Substitutions in a helical minibinder against archaeal ACR

The starting design is a 78-residue minibinder that sets four helices against a largely aromatic surface of ACR, a protein from Archaea. All structures and binding outcomes here are computed predictions, not measurements.

Target sequence: MIRNKTSKKVLARNLKHCHSAWAKGLGCMFTFSMKHALIFHFKKQAYADLHMFFVFHPIDVLWLDGKKRVVDLEKKLLPFTYRSARCKSKFVLEFEPGTIQKTRTKLGDLIYFANNA

Starting binder: GLSRRAKRFLRELARAVRRGRSTAHLFRIVAKYEGLSEEERYQVVDAFKTDPEFRRLLARMYLQYLREQGLIDDDAED

The predicted pose of the binder on its target:
């Protein structure tokens, strides 16, 4: 489960942790709907650019620092789009579209998730 | 409905897959079409979702990606 501790809302109940390069590379590719949230783990803070190549549905995205605070976000990132990272992040979270709006998630919010699946 | 640009995008992808191009080459095609409107992007999505020919194209692209990652055997046609 992923929660926004600041807004006290549940962001997602089902999640998949992606640590390896191939898991992060696959992401949501070749899907038509979001089955579960994704958490991309990075060993050190980095500019984590995203691509939506062969992702056939929009997604909501959160970029988090090492303390799990939201440093960037994108609502409804569209299929076949490339999105450059604006800030260094330690985690990238991907959700069903509308999740950010529904949970009132904003920059600086503190996010909770267990480190392992 | 597919716009002329959306048709061109799909045709270019189909040709590349038919020629056995890599996933990296397919990504370069996608990047070339960064100018697609939101409406055109959903037209393309609908084609992959509903058209049998494009559903087969999607399956071939997915299998090609998995093969390149070493996740399936060379004879994974099934």
């Amino acid at each position: 489960m992923i929660r926004n501790k600041t807004s006290k809302k549940v962001l997602a109940r089902n999640l998949k942790h992606c640590h390896s390069a191939w898991a992060k590379g696959l992401g949501c590719m070749f899907t038509f709907s979001m089955k579960h949230a994704l958490i991309f783990h990075f060993k050190k803070q980095a500019y984590a650019d995203l691509h939506m190549f062969f992702v056939f549905h929009p997604i909501d995205v959160l970029w988090l620092d090492g303390k799990k605070r939201v440093v960037d976000l994108e609502k409804k990132l569209l299929p076949f789009t490339y999105r450059s990272a604006r800030c260094k992040s330690k985690f990238v979270l991907e959700f069903e579209p509308g999740t950010i709006q529904k949970t009132r998630t904003k920059l600086g919010d503190l996010i909770y998730f267990a480190n392992n699946a | 409905g597919l716009s002329r640009r959306a048709k061109r995008f799909l045709r270019e992808l189909a040709r590349a897959v038919r020629r056995g191009r890599s996933t990296a080459h397919l990504f370069r095609i996608v990047a070339k079409y960064e100018g697609l409107s939101e409406e055109e992007r959903y037209q393309v999505v609908d084609a992959f979702k509903t058209d049998p020919e494009f559903r087969r194209l999607l399956a071939r692209m997915y299998l090609q990606y998995l093969r390149e990652q070493g996740l399936i055997d060379d004879d994974a046609e099934d």

The binder's first two helices meet target Phe53, Phe54 and Phe80. Its third runs across target Phe32, Phe56 and the loop around Pro79, while its fourth reaches target Leu26, Met29 and Phe30. Substitutions always refer to the binder, and each trial is built on and compared with the running best.

Trial 1 is Y65F. Binder Tyr65 lies against target Leu26, Met29 and Phe30 and hydrogen-bonds to the backbone of that leucine. The variant ranks better and becomes the running best. Phe65 keeps the same neighbors without the hydrogen bond, suggesting that the ring does the useful work and the hydroxyl does not repay the cost of shedding water.

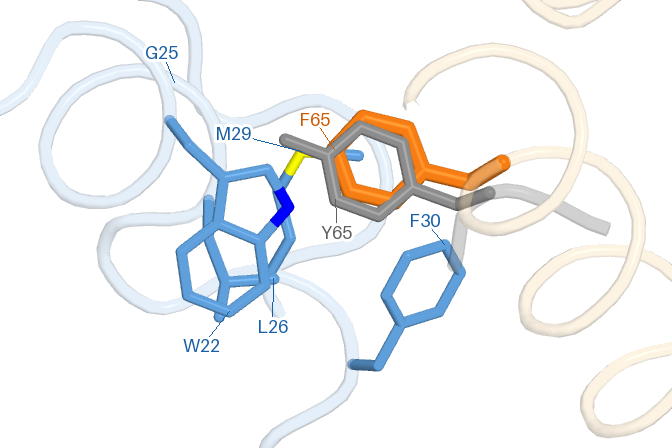
Y65F beside target Leu26, Met29 and Phe30, with the old side chain gray, the new one orange and target residues blue. Throughout, dashed lines are the polar contacts of just the one model drawn; the discussion ignores those that don't recur across predictions.

Trial 2 is R41L. Binder Arg41 rests on target Leu78 and hydrogen-bonds to Thr81 and the backbone of Pro79 and Phe80. Predicted binding is weaker, so arginine stays. Leucine only grazes the loop, and its inability to form those bonds probably explains the loss.

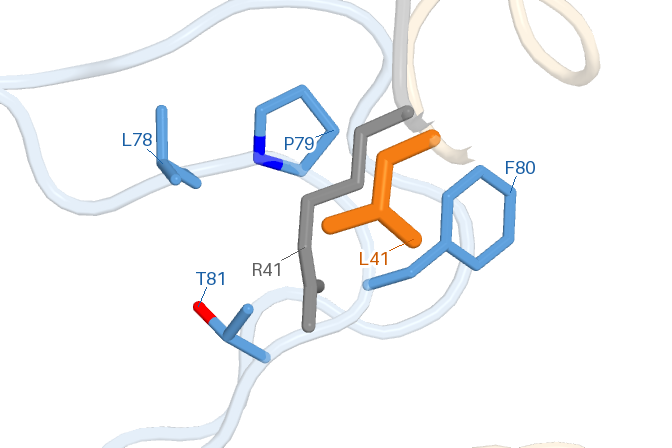
R41L with target Leu78, Pro79, Phe80 and Thr81.

Trial 3 combines Y62K/Q69M. Binder Tyr62 touches target Phe30, and Gln69 touches target Trp22. The pair is expected to enhance affinity, and both are carried forward. Lys62 still meets Phe30, Met69 just brushes Trp22, and binder Arg41 and Val45 gain contact with target Phe80. Neither substitution can be credited separately.

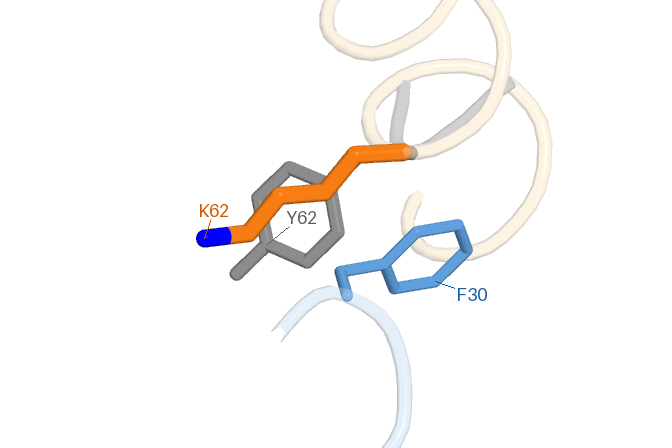
Y62K next to target Phe30.

Trial 4 is F27L/L71E. Binder Phe27 sits among target Met29, His51, Phe53 and Phe54, while Leu71 leans on target Trp22. The variant ranks far worse and is dropped. Leu27 reaches only Phe53, and Glu71 finds no steady partner. Both give up nonpolar contact, so either could be responsible.

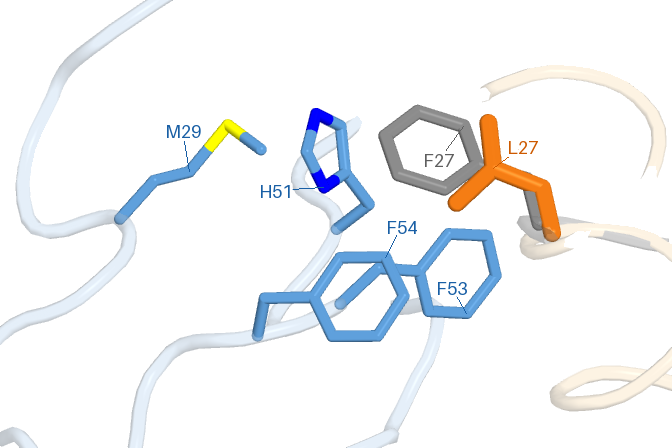
F27L among target Met29, His51, Phe53 and Phe54.

Trial 5 tests L26F/F48V. The binder's Leu26 contacts target Phe54, and its Phe48 spans target Phe32 and Phe56. Predicted binding is much weaker, and neither is kept. Phe26 still meets Phe54, but Val48 falls short of Phe56. The smaller residue may leave a gap, though crowding by the new ring is also possible.

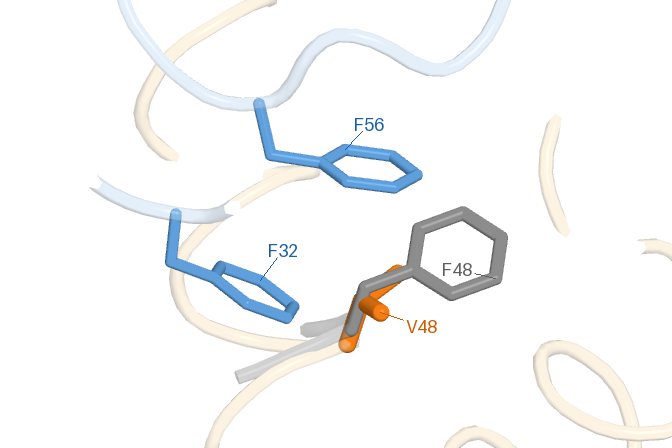
F48V with target Phe32 and Phe56.

Trial 6, F65L, replaces the ring lying against target Leu26, Met29 and Phe30. This is predicted to impair binding, so Phe65 remains. Leucine holds on to Met29 and Phe30 but loses target Leu26, apparently lacking the reach to cover the whole patch.

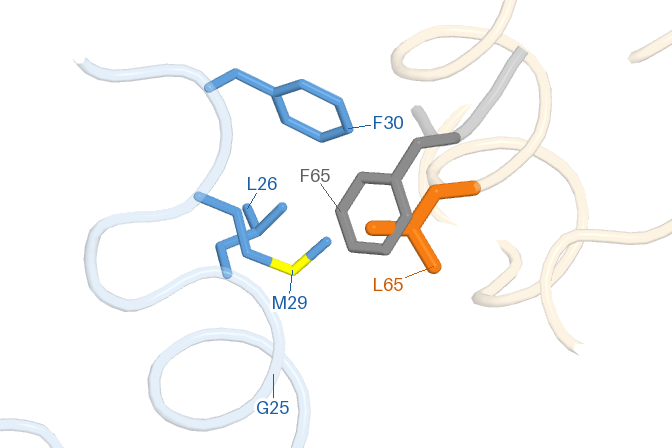
F65L beside target Gly25, Leu26, Met29 and Phe30.

Trial 7 is M69I, where binder Met69 only skims target Trp22. The ranking is essentially unchanged, and methionine stays. Isoleucine settles more fully against the tryptophan, which suggests that extra contact at this edge is worth little.

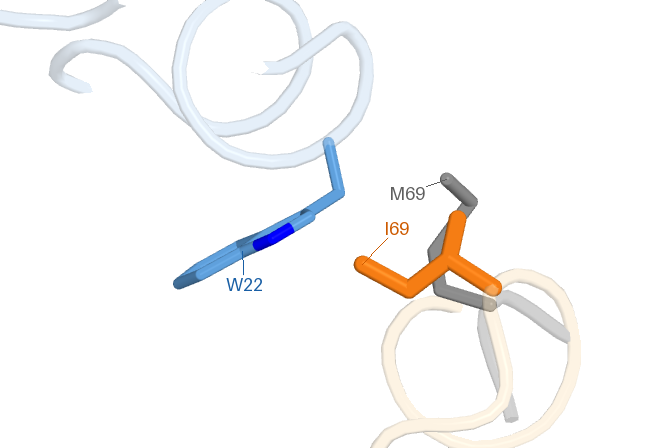
M69I next to target Trp22.

Trial 8 is L58R. Binder Leu58 nestles against target Phe30, Phe32 and Phe56. Predicted binding is stronger, making this the running best. Arg58 keeps Phe32 and Phe56, while binder Met61 picks up Phe30 and binder Phe48 trades Phe32 for Phe80. Binder Arg41 and Val45 lose side-chain contact with Phe80. Arginine can lay its long chain and flat, charged tip against aromatic rings, which may help, but the surrounding shifts leave the cause uncertain.

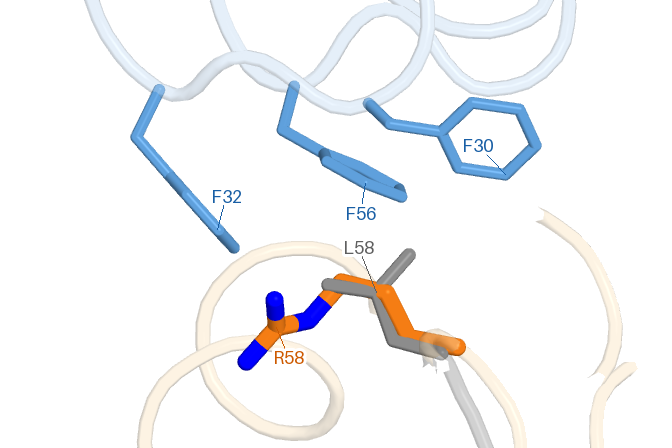
L58R among target Phe30, Phe32 and Phe56.

Trial 9 is V30W. Binder Val30 fits between target Phe53, Phe54 and Phe80. The variant is much less likely to bind, by the model, and is discarded. Tryptophan additionally reaches target Phe56, but binder Leu13 loses Phe54 and binder Phe48 loses Phe80. The large ring probably pushes its neighbors out of place.

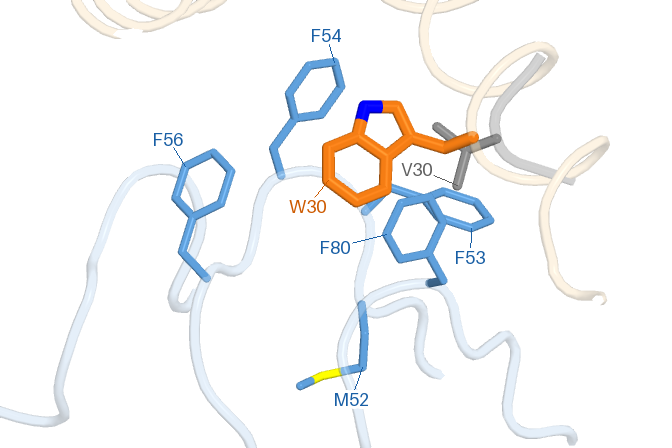
V30W with target Phe53, Phe54, Phe56 and Phe80.

Trial 10 pairs F9W/K62R. Binder Phe9 touches target Phe80, and Lys62 touches target Phe30. Together they are expected to reduce affinity sharply, so both are rejected. Each new residue keeps its partner, while Phe80 loses binder Phe48 and gains binder Arg41 and Val45. These contacts do not explain so large a drop.

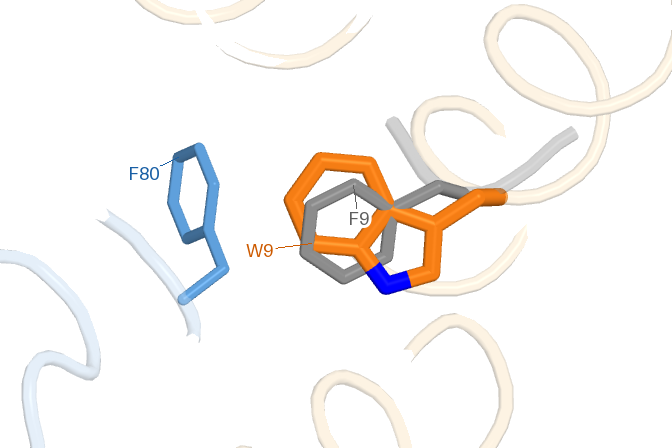
F9W next to target Phe80.

Trial 11 makes F27L alone, replacing the ring among target Met29, His51, Phe53 and Phe54. It ranks far worse, and Phe27 is retained. Leucine again touches only Phe53, so it seems too small for this recess. This substitution could by itself account for the result of trial 4, leaving the effect of L71E unknown.

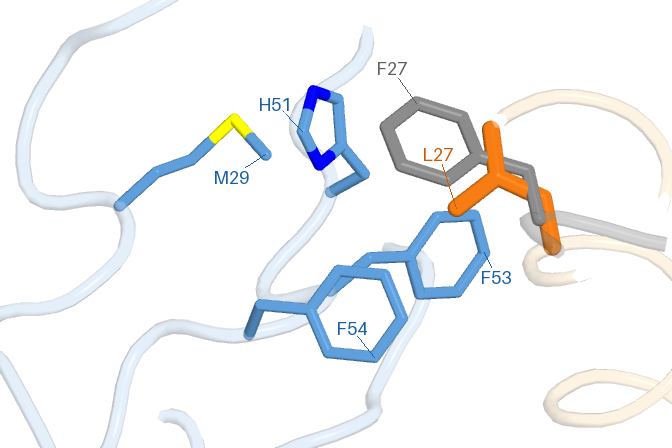
F27L with target Met29, His51, Phe53 and Phe54.

Trial 12 is V30Y/K62I. Binder Val30 contacts target Phe53, Phe54 and Phe80, and Lys62 contacts target Phe30. Predicted binding is far weaker, and the pair is set aside. Tyr30 hydrogen-bonds to the Phe53 backbone, but it and binder Leu13 and Leu26 all lose Phe54, which binder Ile62 and Phe65 now touch. Crowding at position 30 would fit the tryptophan result, although K62I may contribute.

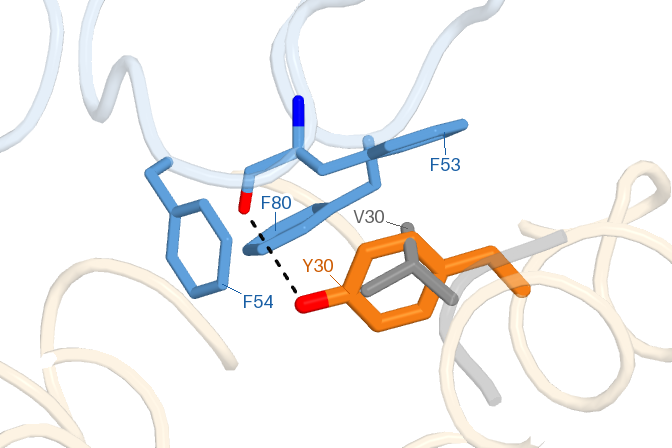
V30Y among target Phe53, Phe54 and Phe80.

Trial 13 is E34L/R41A. Binder Glu34 hydrogen-bonds to the backbone of target Tyr82, and Arg41 bonds to target Pro79, Phe80 and Thr81. The variant ranks far worse and is not kept. The model cannot place it reliably, so there are no new contacts to interpret. Neither replacement side chain can hydrogen-bond, and losing both polar anchors is a plausible cause.

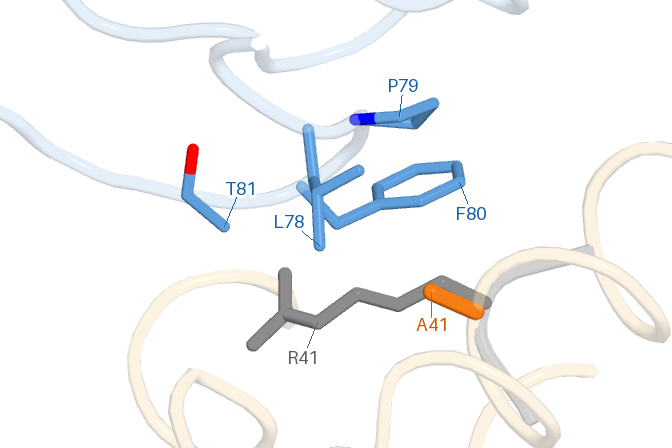
R41A with target Leu78, Pro79, Phe80 and Thr81.

Trial 14, F65W, changes the ring facing target Leu26, Met29 and Phe30. It is expected to reduce affinity, so phenylalanine stays. Tryptophan has the same partners, and the contacts offer no clear explanation. Taken with tyrosine and leucine, it suggests a patch best matched by a plain phenyl ring.

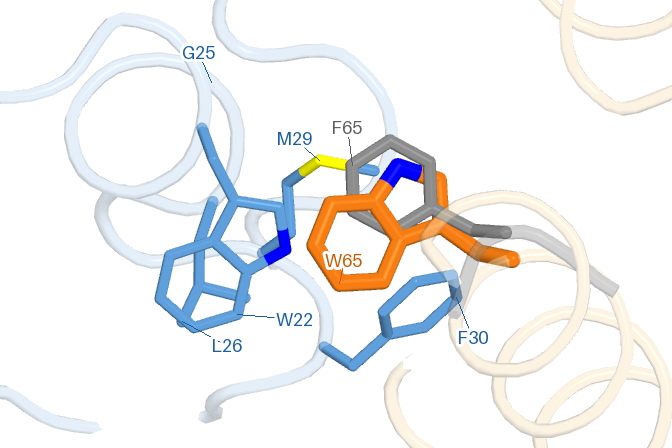
F65W beside target Trp22, Leu26, Met29 and Phe30.

Trial 15 puts F27M into the recess formed by target Met29, His51, Phe53 and Phe54. Predicted binding is weaker, and the running best stands. Methionine reaches His51 and Phe53 but misses the others. The penalty is smaller than with leucine, consistent with a longer, flexible chain filling more of the ring's space.

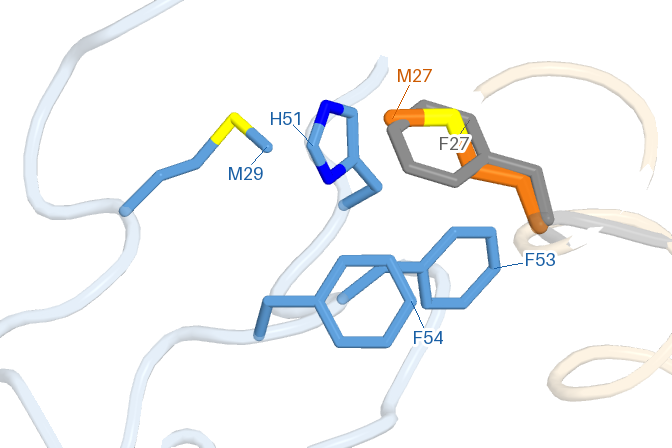
F27M among target Met29, His51, Phe53 and Phe54.

Trial 16 is M61A. Binder Met61 bridges target Phe30 and Phe54. The variant ranks about the same and is not adopted. Alanine retains only Phe54, which also gains binder Phe48 while losing binder Leu13 and Val30. The interface seems able to adjust without the long side chain.

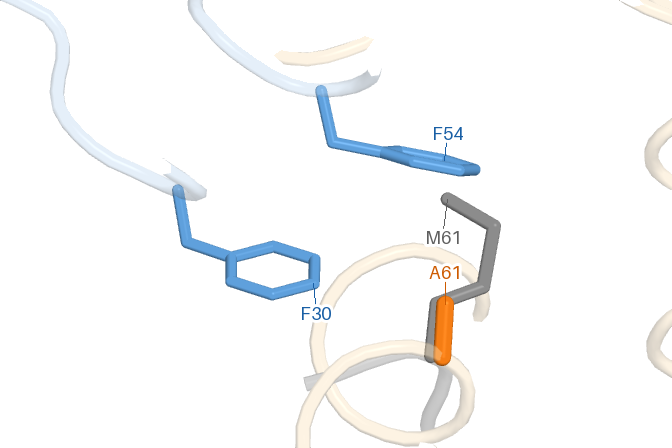
M61A with target Phe30 and Phe54.

Trial 17 combines V44M/F48W. Binder Val44 touches target Phe80, and Phe48 touches target Phe56 and Phe80. The pair is predicted to impair binding severely and is dropped. No trustworthy placement of the binder emerges. Enlarging both neighbors of Phe80 may overfill the space, but their effects cannot be separated.

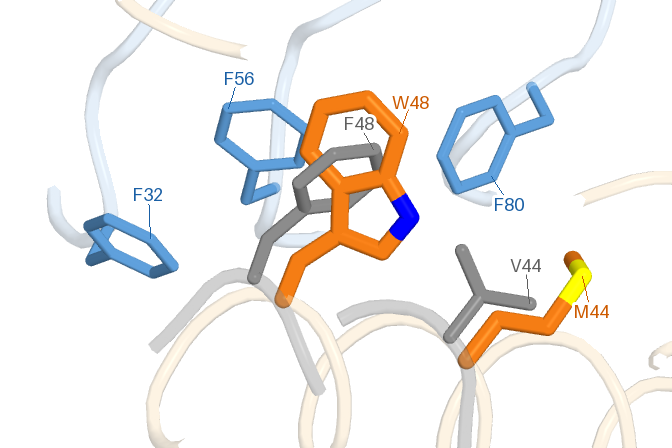
V44M/F48W with target Phe32, Phe56 and Phe80.

Trial 18 is K62V, at the lysine resting on target Phe30. The variant is less likely to bind, by the model, so Lys62 remains. Valine also touches Phe30, leaving no obvious lost contact to blame. Its branched side chain is less favorable in a helix, which might matter.

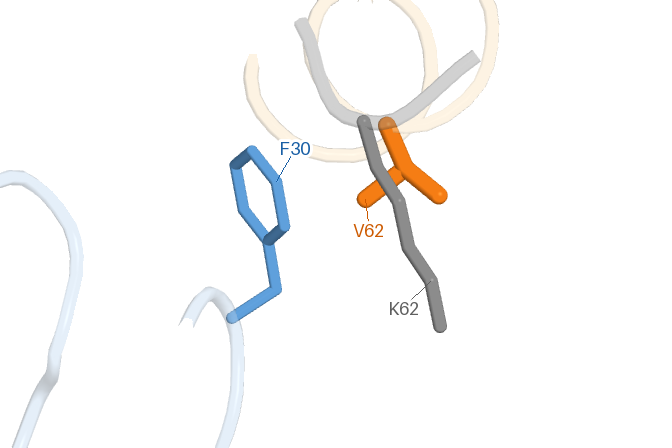
K62V next to target Phe30.

Trial 19 is R41Y/R58M. Binder Arg41 grips the target loop from Leu78 to Thr81, and Arg58 lies against target Phe32 and Phe56. The variant ranks far worse and is rejected. Tyr41 touches Phe80 and Thr81 without hydrogen-bonding, while Met58 contacts Phe30, Phe32 and Phe56 as leucine did. The missing bonds echo R41L, though losing Arg58 could also hurt.

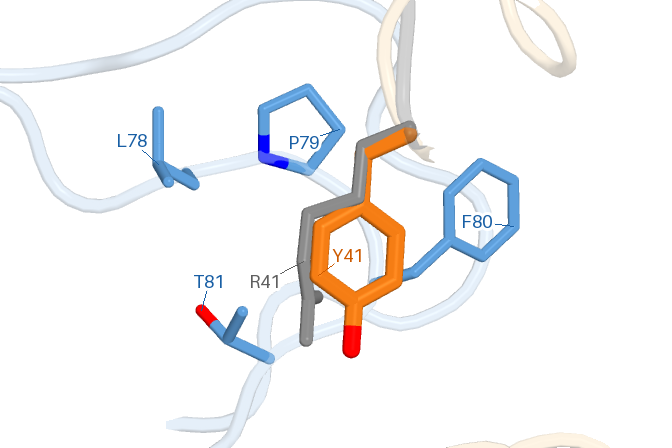
R41Y with target Leu78, Pro79, Phe80 and Thr81.

The overall best is the design from trial 8, carrying L58R/Y62K/Y65F/Q69M, all in the fourth helix. It ranks far better than the starting design, and its interface is predicted with confidence.

Final binder: GLSRRAKRFLRELARAVRRGRSTAHLFRIVAKYEGLSEEERYQVVDAFKTDPEFRRLRARMKLQFLREMGLIDDDAED

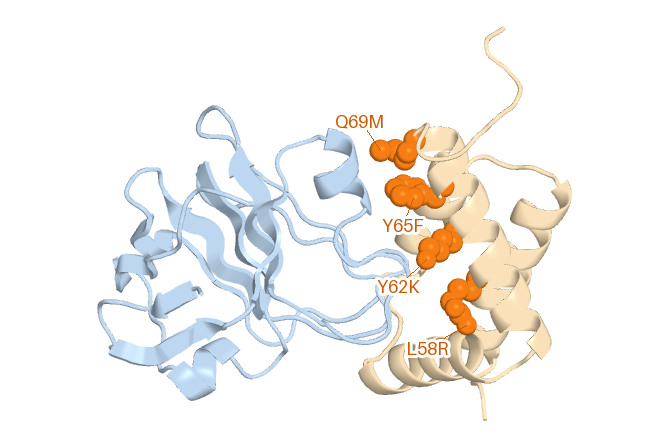
The final complex, with the target pale blue, the binder pale orange and side chains that differ from the start as orange spheres.

Against this target, the predictions favor closely fitted nonpolar side chains with polar anchors alongside. Binder position 27 prefers phenylalanine against target Met29, His51, Phe53 and Phe54, as does position 65 against target Leu26, Met29 and Phe30. Position 30 does best with compact valine between the target's rings. Arginine is favored at 41, bonding to the target's Pro79 to Thr81 loop, and at 58, beside target Phe32 and Phe56. Lysine is preferred to valine at 62.

Binder Phe9, Leu26, Glu34, Val44 and Phe48 are sensible to keep, although they were changed only in pairs, and the salt bridge from binder Glu38 to target Lys76 is untested. Positions 61 and 69 look more tolerant. The predictions argue against replacing the rings at 27 or 65 with aliphatic chains, putting bulky aromatics at 30 or tryptophan at 65, and giving up the hydrogen bonds at 41.